Reshaping an antibody against a molybdopterin synthase subunit

The target is the molybdopterin synthase sulfur carrier subunit from Chlorobiales: MVKVTVKFFAVGRDITGSDELMLELPEGTTAGEVLIQVKQRYPAFEKVAALLVAVNLDYADTATVLYDGDELAVIPPVSGG

The starting antibody Fv, numbered sequentially along each chain, is: VH: EVKLVESGGGLVKPGGSLKLSCAASGFNLLYYRMSWVRQTPEKRLEWVATILVDVGYLYSLDSVKGRFTFFRDNARNTLYLQMSSLRSEDTAMYFCSRGDTGSGALYWGQGTLVTVSS VL: DVLMTQTPLSLPVGLGDQASISCRSSQSLVDKRGNRRLEWYLQKPGQSPKLLIYKASNRASGVPDRFSGSGSGTDFTLKISRVEAEDLGVYYCFQRLTKSSTFGGGTKLEIK

Co-folded model of the target and the binder:
């Protein structure tokens, strides 16, 4: 099991009521799999268009494997800038 | 071509404030990791802050937390650094930079000089 | 913070000589994905710093192949196989393993 902090911004903070969430995940879990879990826990994310991710202040793709102590930022789209 | 231009530096007394600008061209700064780096008169380099600009996911030096704030103007494609409660040790050339997925600072501006002196 | 120690502080060389600059970190710079989070920058007189090497050994675009980076863990080296006048300036190593990323103190490459 690995511990990952999921960070929320903008509408993501409104949906979850928090800046962050600590998850314990099986080894080999990807950022995309965490997004699925987050959407299951907070269904209001289904109304948000494509989400981007960053791992430890670097933009990442959804295939990125997460490790113990990683920070995963869930980034809602910026409409119009 | 990617270009970064810093401005807003100057001479200010301790406790004063300045606003630095980083004007970007050739790319949309919202989609990139941006950083502020400063160089002291002794030529030491310090990494001041890293920002994922679209959501403001930020890390900054402890010594500047609460005194430096960061914000953007999307219409001008410009990143700002608001400095307050300035100290003599904040005297430096301030650069903005853009990283890519492999590196911290691939593109740099020319810098803008901040001098904090009584 | 990760302490970054560069040696030497000053490196006088002749044109055409090989130069070697050392950078040591207070902890391993290998991340959990196996990447070496070490970079080298050159600042020529009157210019902004310029990226030379990222991930310890990868040359940035436009950097001549006489520059090479090596090392892992806590010990890293930048080598210049044949020093040219355009290589003179201050070389900085930089760690990007931690959010509080840090530079070495610099190594001045100068003509003896």
């Amino acid at each position: 099991m690995v511990k990952v902090t999921v960070k929320f911004f903008a509408v993501g903070r409104d949906i979850t009521g928090s800046d962050e969430l600590m998850l314990e995940l099986p080894e080999g879990t990807t950022a995309g799999e965490v997004l699925i879990q987050v959407k299951q826990r907070y269904p209001a994310f289904e109304k948000v268009a494509a989400l981007l991710v960053a791992v430890n202040l670097d933009y990442a793709d959804t295939a990125t494997v997460l490790y113990d102590g990683d920070e995963l930022a869930v980034i809602p789209p910026v409409s119009g800038g | 071509e990617v270009k970064l231009v810093e401005s807003g530096g100057g001479l200010v007394k301790p406790g004063g404030s300045l606003k630095l600008s980083c004007a970007a061209s050739g790319f949309n700064l919202l989609y990139y990791r941006m950083s502020w780096v400063r160089q002291t008169p002794e030529k030491r380099l310090e990494w001041v802050a890293t920002i994922l600009v679209d959501v403001g996911y930020l890390y900054s030096l402890d010594s500047v937390k609460g005194r430096f704030t960061f914000f953007r103007d999307n219409a001008r494609n410009t990143l700002y650094l608001q400095m307050s409660s300035l100290r003599s040790e904040d005297t430096a050339m301030y650069f903005c930079s853009r990283g890519d997925t492999g590196s911290g600072a691939l593109y740099w501006g020319q810098g803008t000089l901040v001098t904090v002196s009584s | 913070d990760v302490l970054m120690t560069q040696t030497p502080l000053s490196l006088p060389v002749g044109l055409g000589d090989q130069a070697s600059i050392s950078c040591r970190s207070s902890q391993s710079l290998v991340d959990k994905r196996g990447n070496r989070r070490l970079e080298w920058y050159l600042q020529k007189p009157g210019q902004s710093p310029k990226l030379l090497i990222y991930k310890a050994s990868n040359r940035a675009s436009g950097v001549p192949d006489r520059f090479s980076g090596s090392g892992s863990g806590t010990d890293f080296t930048l080598k210049i196989s044949r020093v040219e006048a355009e290589d003179l300036g201050v070389y900085y190593c930089f760690q990007r393993l931690t959010k509080s990323s840090t530079f070495g103190g610099g190594t001045k490459l100068e003509i003896k």

All structures and outcomes here are computed predictions, not laboratory measurements.

What happens with Y to Q at heavy-chain position 59, where the CDR-H2 tyrosine rests against target L57? Predicted binding is essentially unchanged, and the starting antibody remains the working design. Glutamine leans on L57 too, which suggests that this contact does not need an aromatic ring.

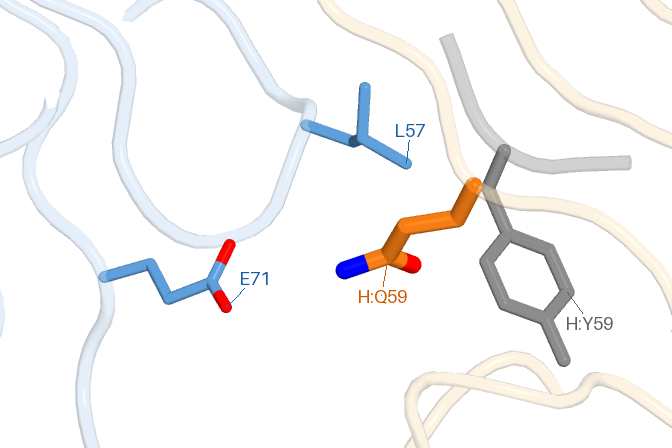
Heavy-chain Y to Q at position 59 is shown with target L57 and E71, with the old side chain gray, the new one orange and target residues blue. The close-ups each come from a single predicted structure, whose polar contacts are dashed; a bond that most other predictions lack is treated as absent in the text.

How does the design respond to L to F at heavy-chain position 52 together with R to Q at light-chain position 33? The CDR-H2 leucine packs against target L57 and Y59. The CDR-L1 arginine lies against target Y67, hydrogen-bonds to the V65 backbone and forms a salt bridge with D70. Predicted affinity is lower, and the pair is dropped. No reliable pose emerges. Phenylalanine may be too bulky and glutamine lacks the charge for a salt bridge, but either swap could be responsible.

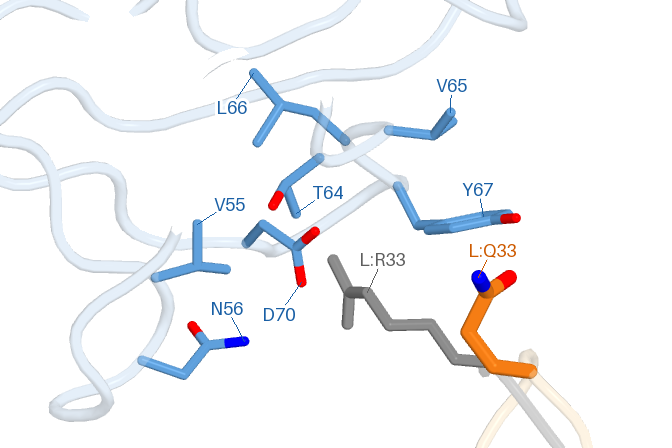
Light-chain R to Q at position 33 is overlaid on the earlier pose, near target V65, Y67 and D70.

What about K to F at light-chain position 32, where the CDR-L1 lysine touches target Y67 and hydrogen-bonds to the D68 backbone? This swap is predicted to impair binding and is not kept. Phenylalanine still meets Y67 but has no side-chain donor for the hydrogen bond, and its ring apparently adds too little in return.

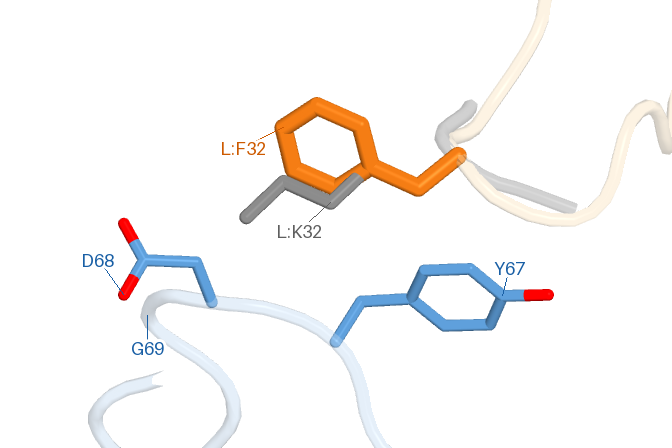
Light-chain K to F at position 32 appears beside target Y67, D68 and G69.

Does L to M at heavy-chain position 58 matter, given that this CDR-H2 leucine only grazes target L57? Predicted binding is stronger, and the variant becomes the working design. Methionine makes just as little contact, but neighboring heavy-chain Y57 gains a hydrogen bond to the target L57 backbone. The benefit may be indirect, with the flexible, unbranched side chain letting the loop settle differently.

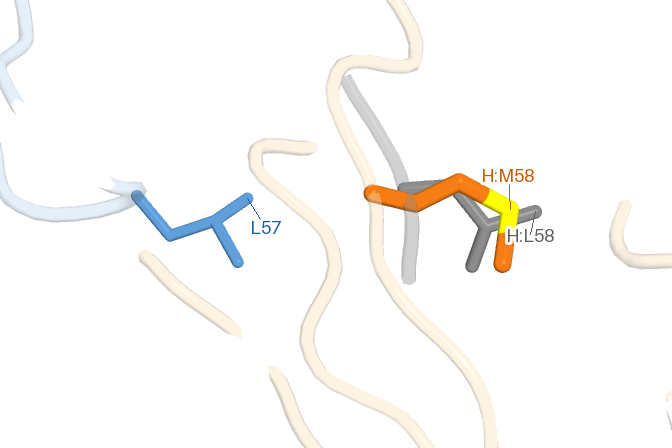
Heavy-chain L to M at position 58 is drawn with target L57.

What follows from R to K at light-chain position 96, a CDR-L3 arginine that forms a salt bridge with D58 in a target loop? The variant is inferior by the score and is set aside. Lysine finds no lasting contact. Heavy-chain L30 picks up target V78, but heavy-chain Y57 loses its backbone hydrogen bond, and light-chain R33 and K99 come off target T64 and L57, respectively. Positive charge alone seems insufficient, perhaps because D58 calls for arginine's reach and broad hydrogen-bonding tip.

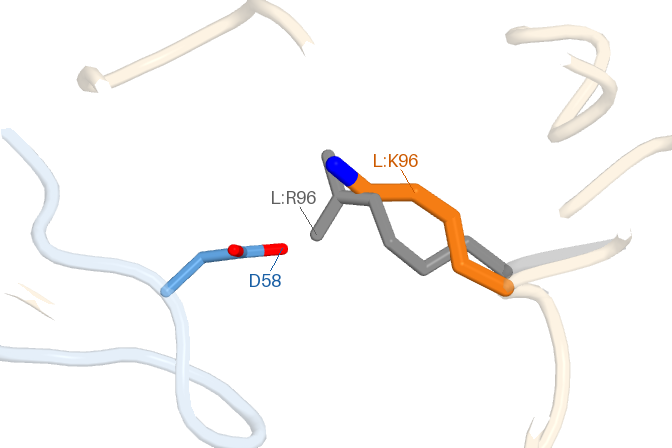
Light-chain R to K at position 96 is shown with target D58.

How does R to N at light-chain position 33 fare? In the working design, this arginine lies along target T64 and Y67 while bonding to the V65 backbone and D70. Predicted affinity is lower, so arginine stays. Asparagine only brushes T64, V65 and Y67, and heavy-chain Y57 again loses its backbone hydrogen bond. A short, neutral side chain probably cannot both span this stretch of loop and pair with its aspartate.

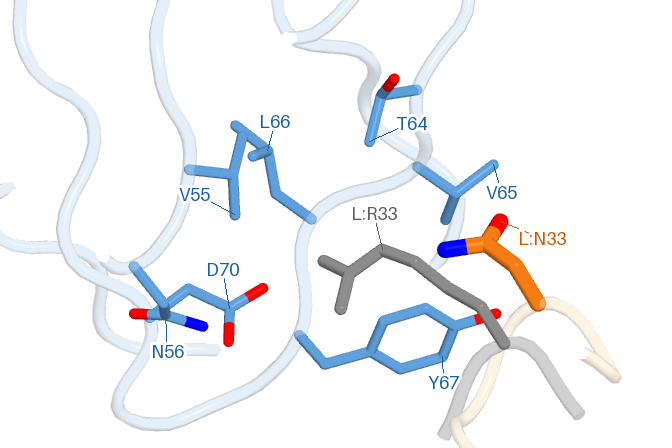
Light-chain R to N at position 33 sits near target T64, V65, Y67 and D70.

What does R to Y at light-chain position 96 do, in place of the arginine paired with target D58? Predicted binding is much weaker, and the swap is discarded. Tyrosine holds no stable contact. Heavy-chain Y59 gains packing on target L57, but light-chain K32 loses its hydrogen bond and light-chain R33 parts from target T64 and D70. A bulky, uncharged ring seems to suit this acidic site even less than lysine does, and may unsettle CDR-L1.

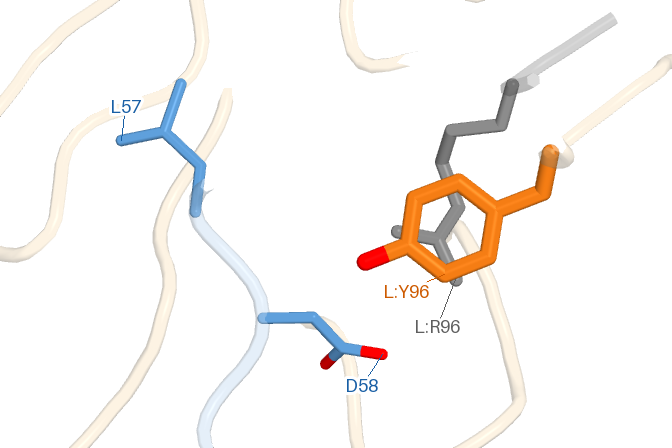
Light-chain R to Y at position 96 appears with target L57 and D58.

What comes of two heavy-chain swaps, Y to L at position 32 and L to T at position 52? The CDR-H1 tyrosine skims target Y59, while the leucine packs against target L57 and Y59. Together they are predicted to impair binding severely, and neither is kept. The complex cannot be placed with confidence. Threonine, smaller and more polar, may cover that hydrophobic patch poorly, but its effect cannot be separated from that of its partner swap.

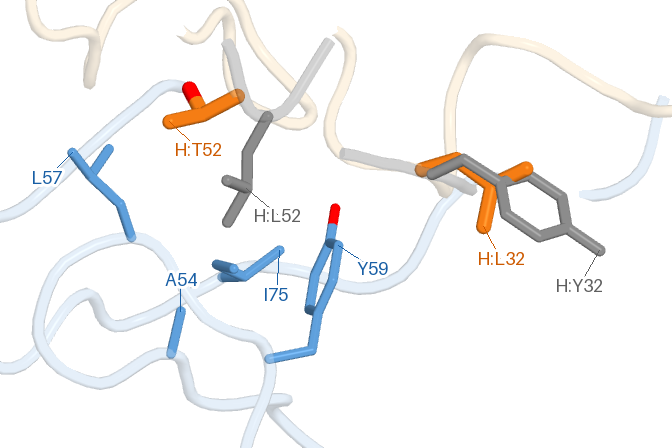
Heavy-chain Y to L at position 32 and L to T at position 52 are overlaid on the earlier pose, with target A54, L57, Y59 and I75.

How does the design take Y to G at heavy-chain position 31 along with K to G at light-chain position 32? The CDR-H1 tyrosine rests on target V78, and the lysine contacts target Y67 and the D68 backbone. Predicted affinity is higher, and both swaps enter the working design. Heavy-chain G31 has no lasting contact, while light-chain G32 forms a backbone-to-backbone hydrogen bond with target V65. Heavy-chain D54 also gains a hydrogen bond to target Y59, and heavy-chain Y57 packs against target E71. Glycine may allow a closer approach that phenylalanine at light-chain position 32 does not, though neither swap can be credited alone.

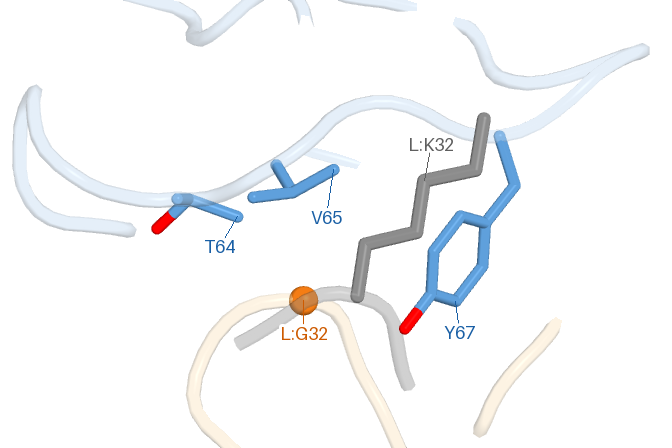
Light-chain K to G at position 32 is shown with target T64, V65 and Y67, with the old binder overlaid on the new pose.

What is the effect of D to W at light-chain position 31, a CDR-L1 residue whose backbone hydrogen-bonds to target Y67? Predicted affinity holds about level, and the working design keeps aspartate. Tryptophan packs against target D70 and hydrogen-bonds to it, apparently trading one interaction for others of similar worth.

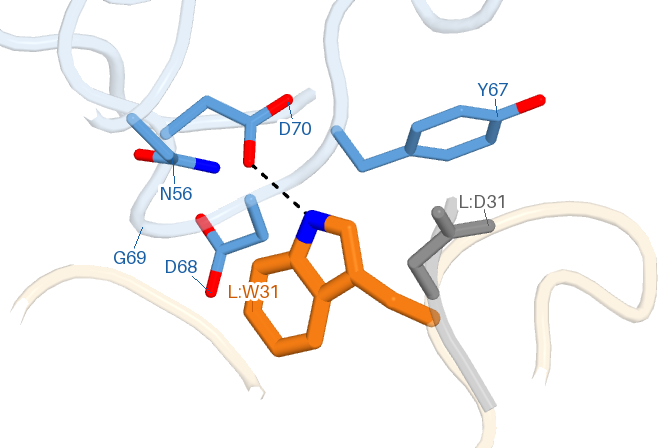
Light-chain D to W at position 31 appears near target Y67, D68 and D70, with the old binder overlaid on the new pose.

What happens when Y to S at heavy-chain position 57 is paired with G to R at light-chain position 32? The CDR-H2 tyrosine packs against target K7, A54, E71 and A73 in the strands and F9 and L57 in the loops, and hydrogen-bonds to E71 and the L57 backbone. The glycine bonds to the target V65 backbone. The variant is far inferior by the score and is dropped. Serine has no stable contact, arginine lies against target Y67, and the pose shifts. Heavy-chain V55 leaves target F9 and I75, and heavy-chain D54 loses its bond to target Y59. Removing the ring is a likely cause, though this round cannot separate the swaps.

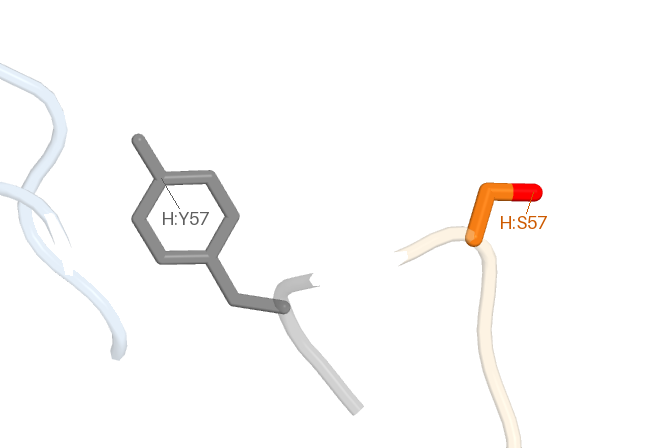
Heavy-chain Y to S at position 57 is shown with the old binder overlaid on the new pose and no target residue near enough to draw.

What does Y to S at heavy-chain position 57 do alone, starting from the same tyrosine contacts across the target's strands and loops? Predicted binding is much weaker, so tyrosine stays. Serine only grazes target F9, the pose moves, and heavy-chain D54 and V55 lose the same contacts as before. New ones, such as heavy-chain L30 on target P77, do not compensate. The ring probably anchors CDR-H2, filling a surface that serine is too short to cover.

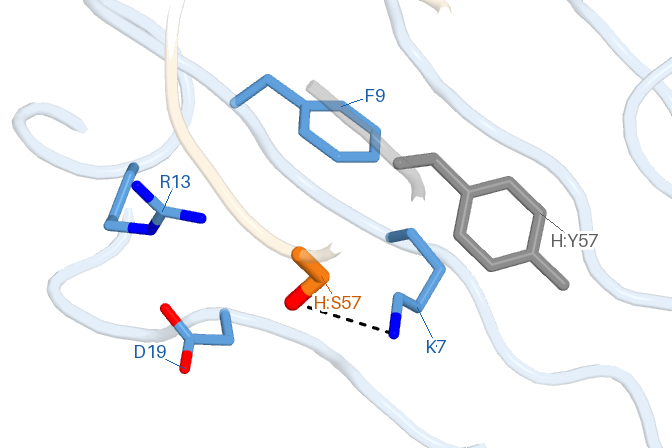
Heavy-chain Y to S at position 57 appears with target K7, F9, R13 and D19, with the old binder overlaid on the new pose.

How does Y to S at heavy-chain position 57 combine with T to I at light-chain position 98? The tyrosine makes the broad contacts just described, and the CDR-L3 threonine lightly touches target N56. Predicted affinity is far lower, and both swaps are left behind. In a shifted pose, isoleucine packs against target N56 and E71, and heavy-chain M58 reaches target F9 and L57. Serine scarcely meets F9, however, and light-chain K99 loses its salt bridge with target E71. Extra packing nearby does not seem to replace the tyrosine.

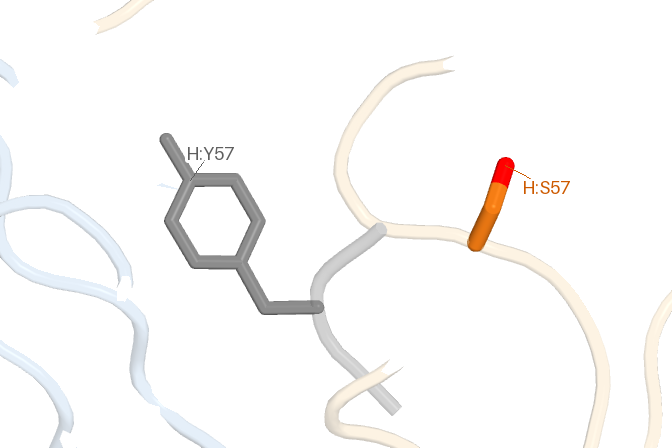
Heavy-chain Y to S at position 57 is drawn with the old binder overlaid on the new pose and no target residue in range.

What results from G to Y at heavy-chain position 56, where the CDR-H2 glycine just brushes target F9? The swap is predicted to impair binding greatly and is not carried forward. Tyrosine packs against target F9, A10 and V78, and other heavy-chain residues gain contacts with target Y59 and I75. Yet heavy-chain V55 loses F9 and I75, and heavy-chain D54 loses its bond to Y59. The ring may displace its neighbors, or the loop may need a backbone shape that favors glycine.

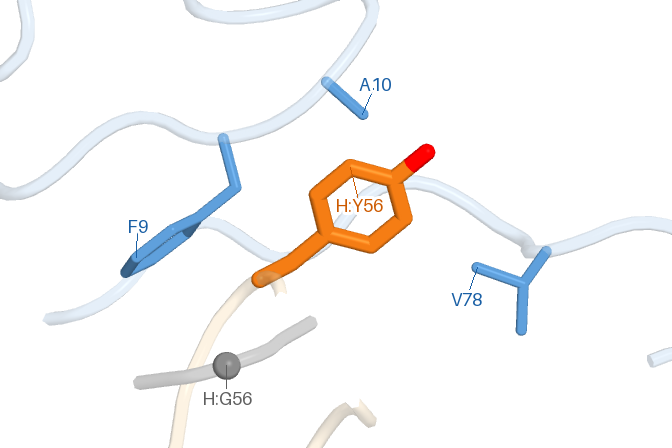
Heavy-chain G to Y at position 56 is shown with target F9, A10 and V78.

What about L to H at light-chain position 97, a CDR-L3 residue whose backbone hydrogen-bonds to target N56? The variant is superior by the score and becomes the working design. Histidine itself keeps no steady contact. Instead, light-chain T98 packs against target N56, and heavy-chain Y59 takes over the packing on target E71 from heavy-chain Y57 while adding a hydrogen bond to it. The gain seems indirect, and the contacts do not show how histidine brings it about.

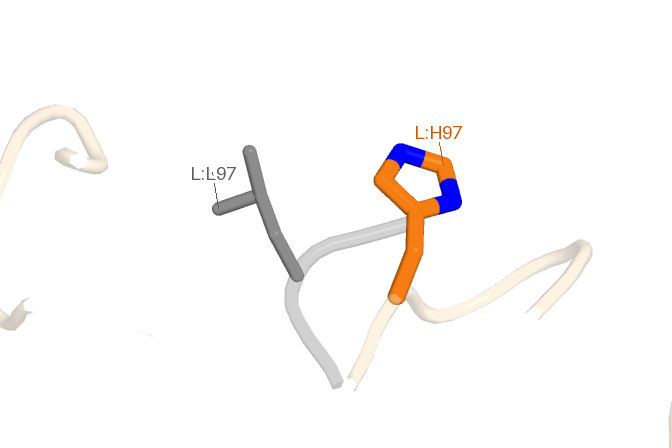
Light-chain L to H at position 97 is shown with the old binder overlaid on the new pose and no target residue close enough to include.

How do heavy-chain V to D at position 55 and Y to K at position 57 play out? The valine packs against target F9 and I75, while the tyrosine covers target K7, F9, A54, L57 and A73 and hydrogen-bonds to E71 and the L57 backbone. Predicted binding is far weaker, and the working design stands. No dependable pose is found. Both swaps put charge against a largely hydrophobic surface, a plausible cause, though their separate shares are unknown.

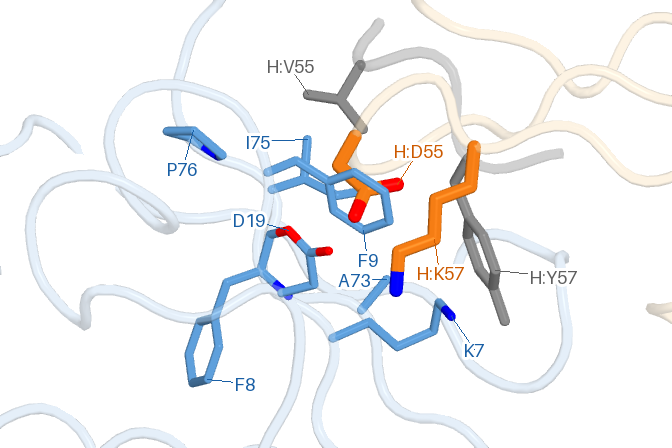
Heavy-chain V to D at position 55 and Y to K at position 57 are overlaid on the earlier pose, near target K7, F9, A73 and I75.

The best design overall carries heavy-chain Y to G at position 31 and L to M at position 58, with light-chain K to G at position 32 and L to H at position 97. Its predicted affinity is far higher than the starting antibody's, and its interface is modelled with confidence.

Its sequence is: VH: EVKLVESGGGLVKPGGSLKLSCAASGFNLLGYRMSWVRQTPEKRLEWVATILVDVGYMYSLDSVKGRFTFFRDNARNTLYLQMSSLRSEDTAMYFCSRGDTGSGALYWGQGTLVTVSS VL: DVLMTQTPLSLPVGLGDQASISCRSSQSLVDGRGNRRLEWYLQKPGQSPKLLIYKASNRASGVPDRFSGSGSGTDFTLKISRVEAEDLGVYYCFQRHTKSSTFGGGTKLEIK

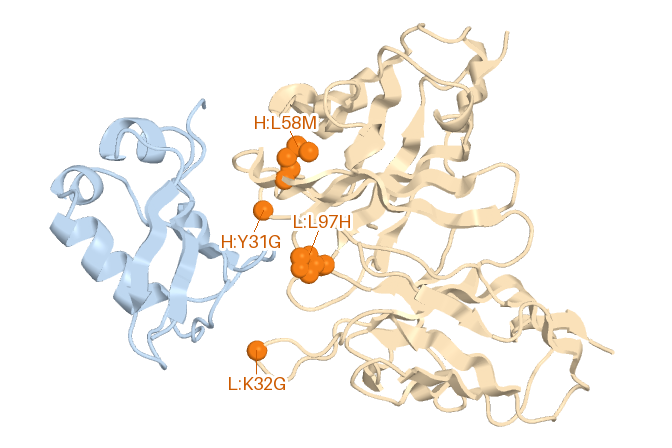
The whole final complex shows the target in pale blue and the binder in pale orange, with side chains that differ from the start as orange spheres.

For this target, the predictions favor a hydrophobic CDR-H2 flanked by charged contacts. Heavy-chain position 57 wants tyrosine, its ring spread over target F9, A54, L57 and A73 and its hydroxyl available for hydrogen bonding. Heavy-chain L52 and V55 supply nonpolar packing on target L57, Y59, F9 and I75, although both are only tested in paired swaps. Heavy-chain D54 hydrogen-bonds to target Y59, and position 56 is better left as glycine than given a large ring.

The target's acidic residues are met by heavy-chain R33 at D58, light-chain R33 at D70, and light-chain K99 and heavy-chain Y59 at E71. Arginine is also favored at light-chain position 96, even though its salt bridge with D58 is not among the final design's main contacts. The predictions argue against shortening or neutralizing the light-chain arginines at 33 and 96, shrinking heavy-chain Y57, or charging the hydrophobic part of CDR-H2. They favor adjustments beside these anchors, where a residue with little contact of its own may help its neighbors fit.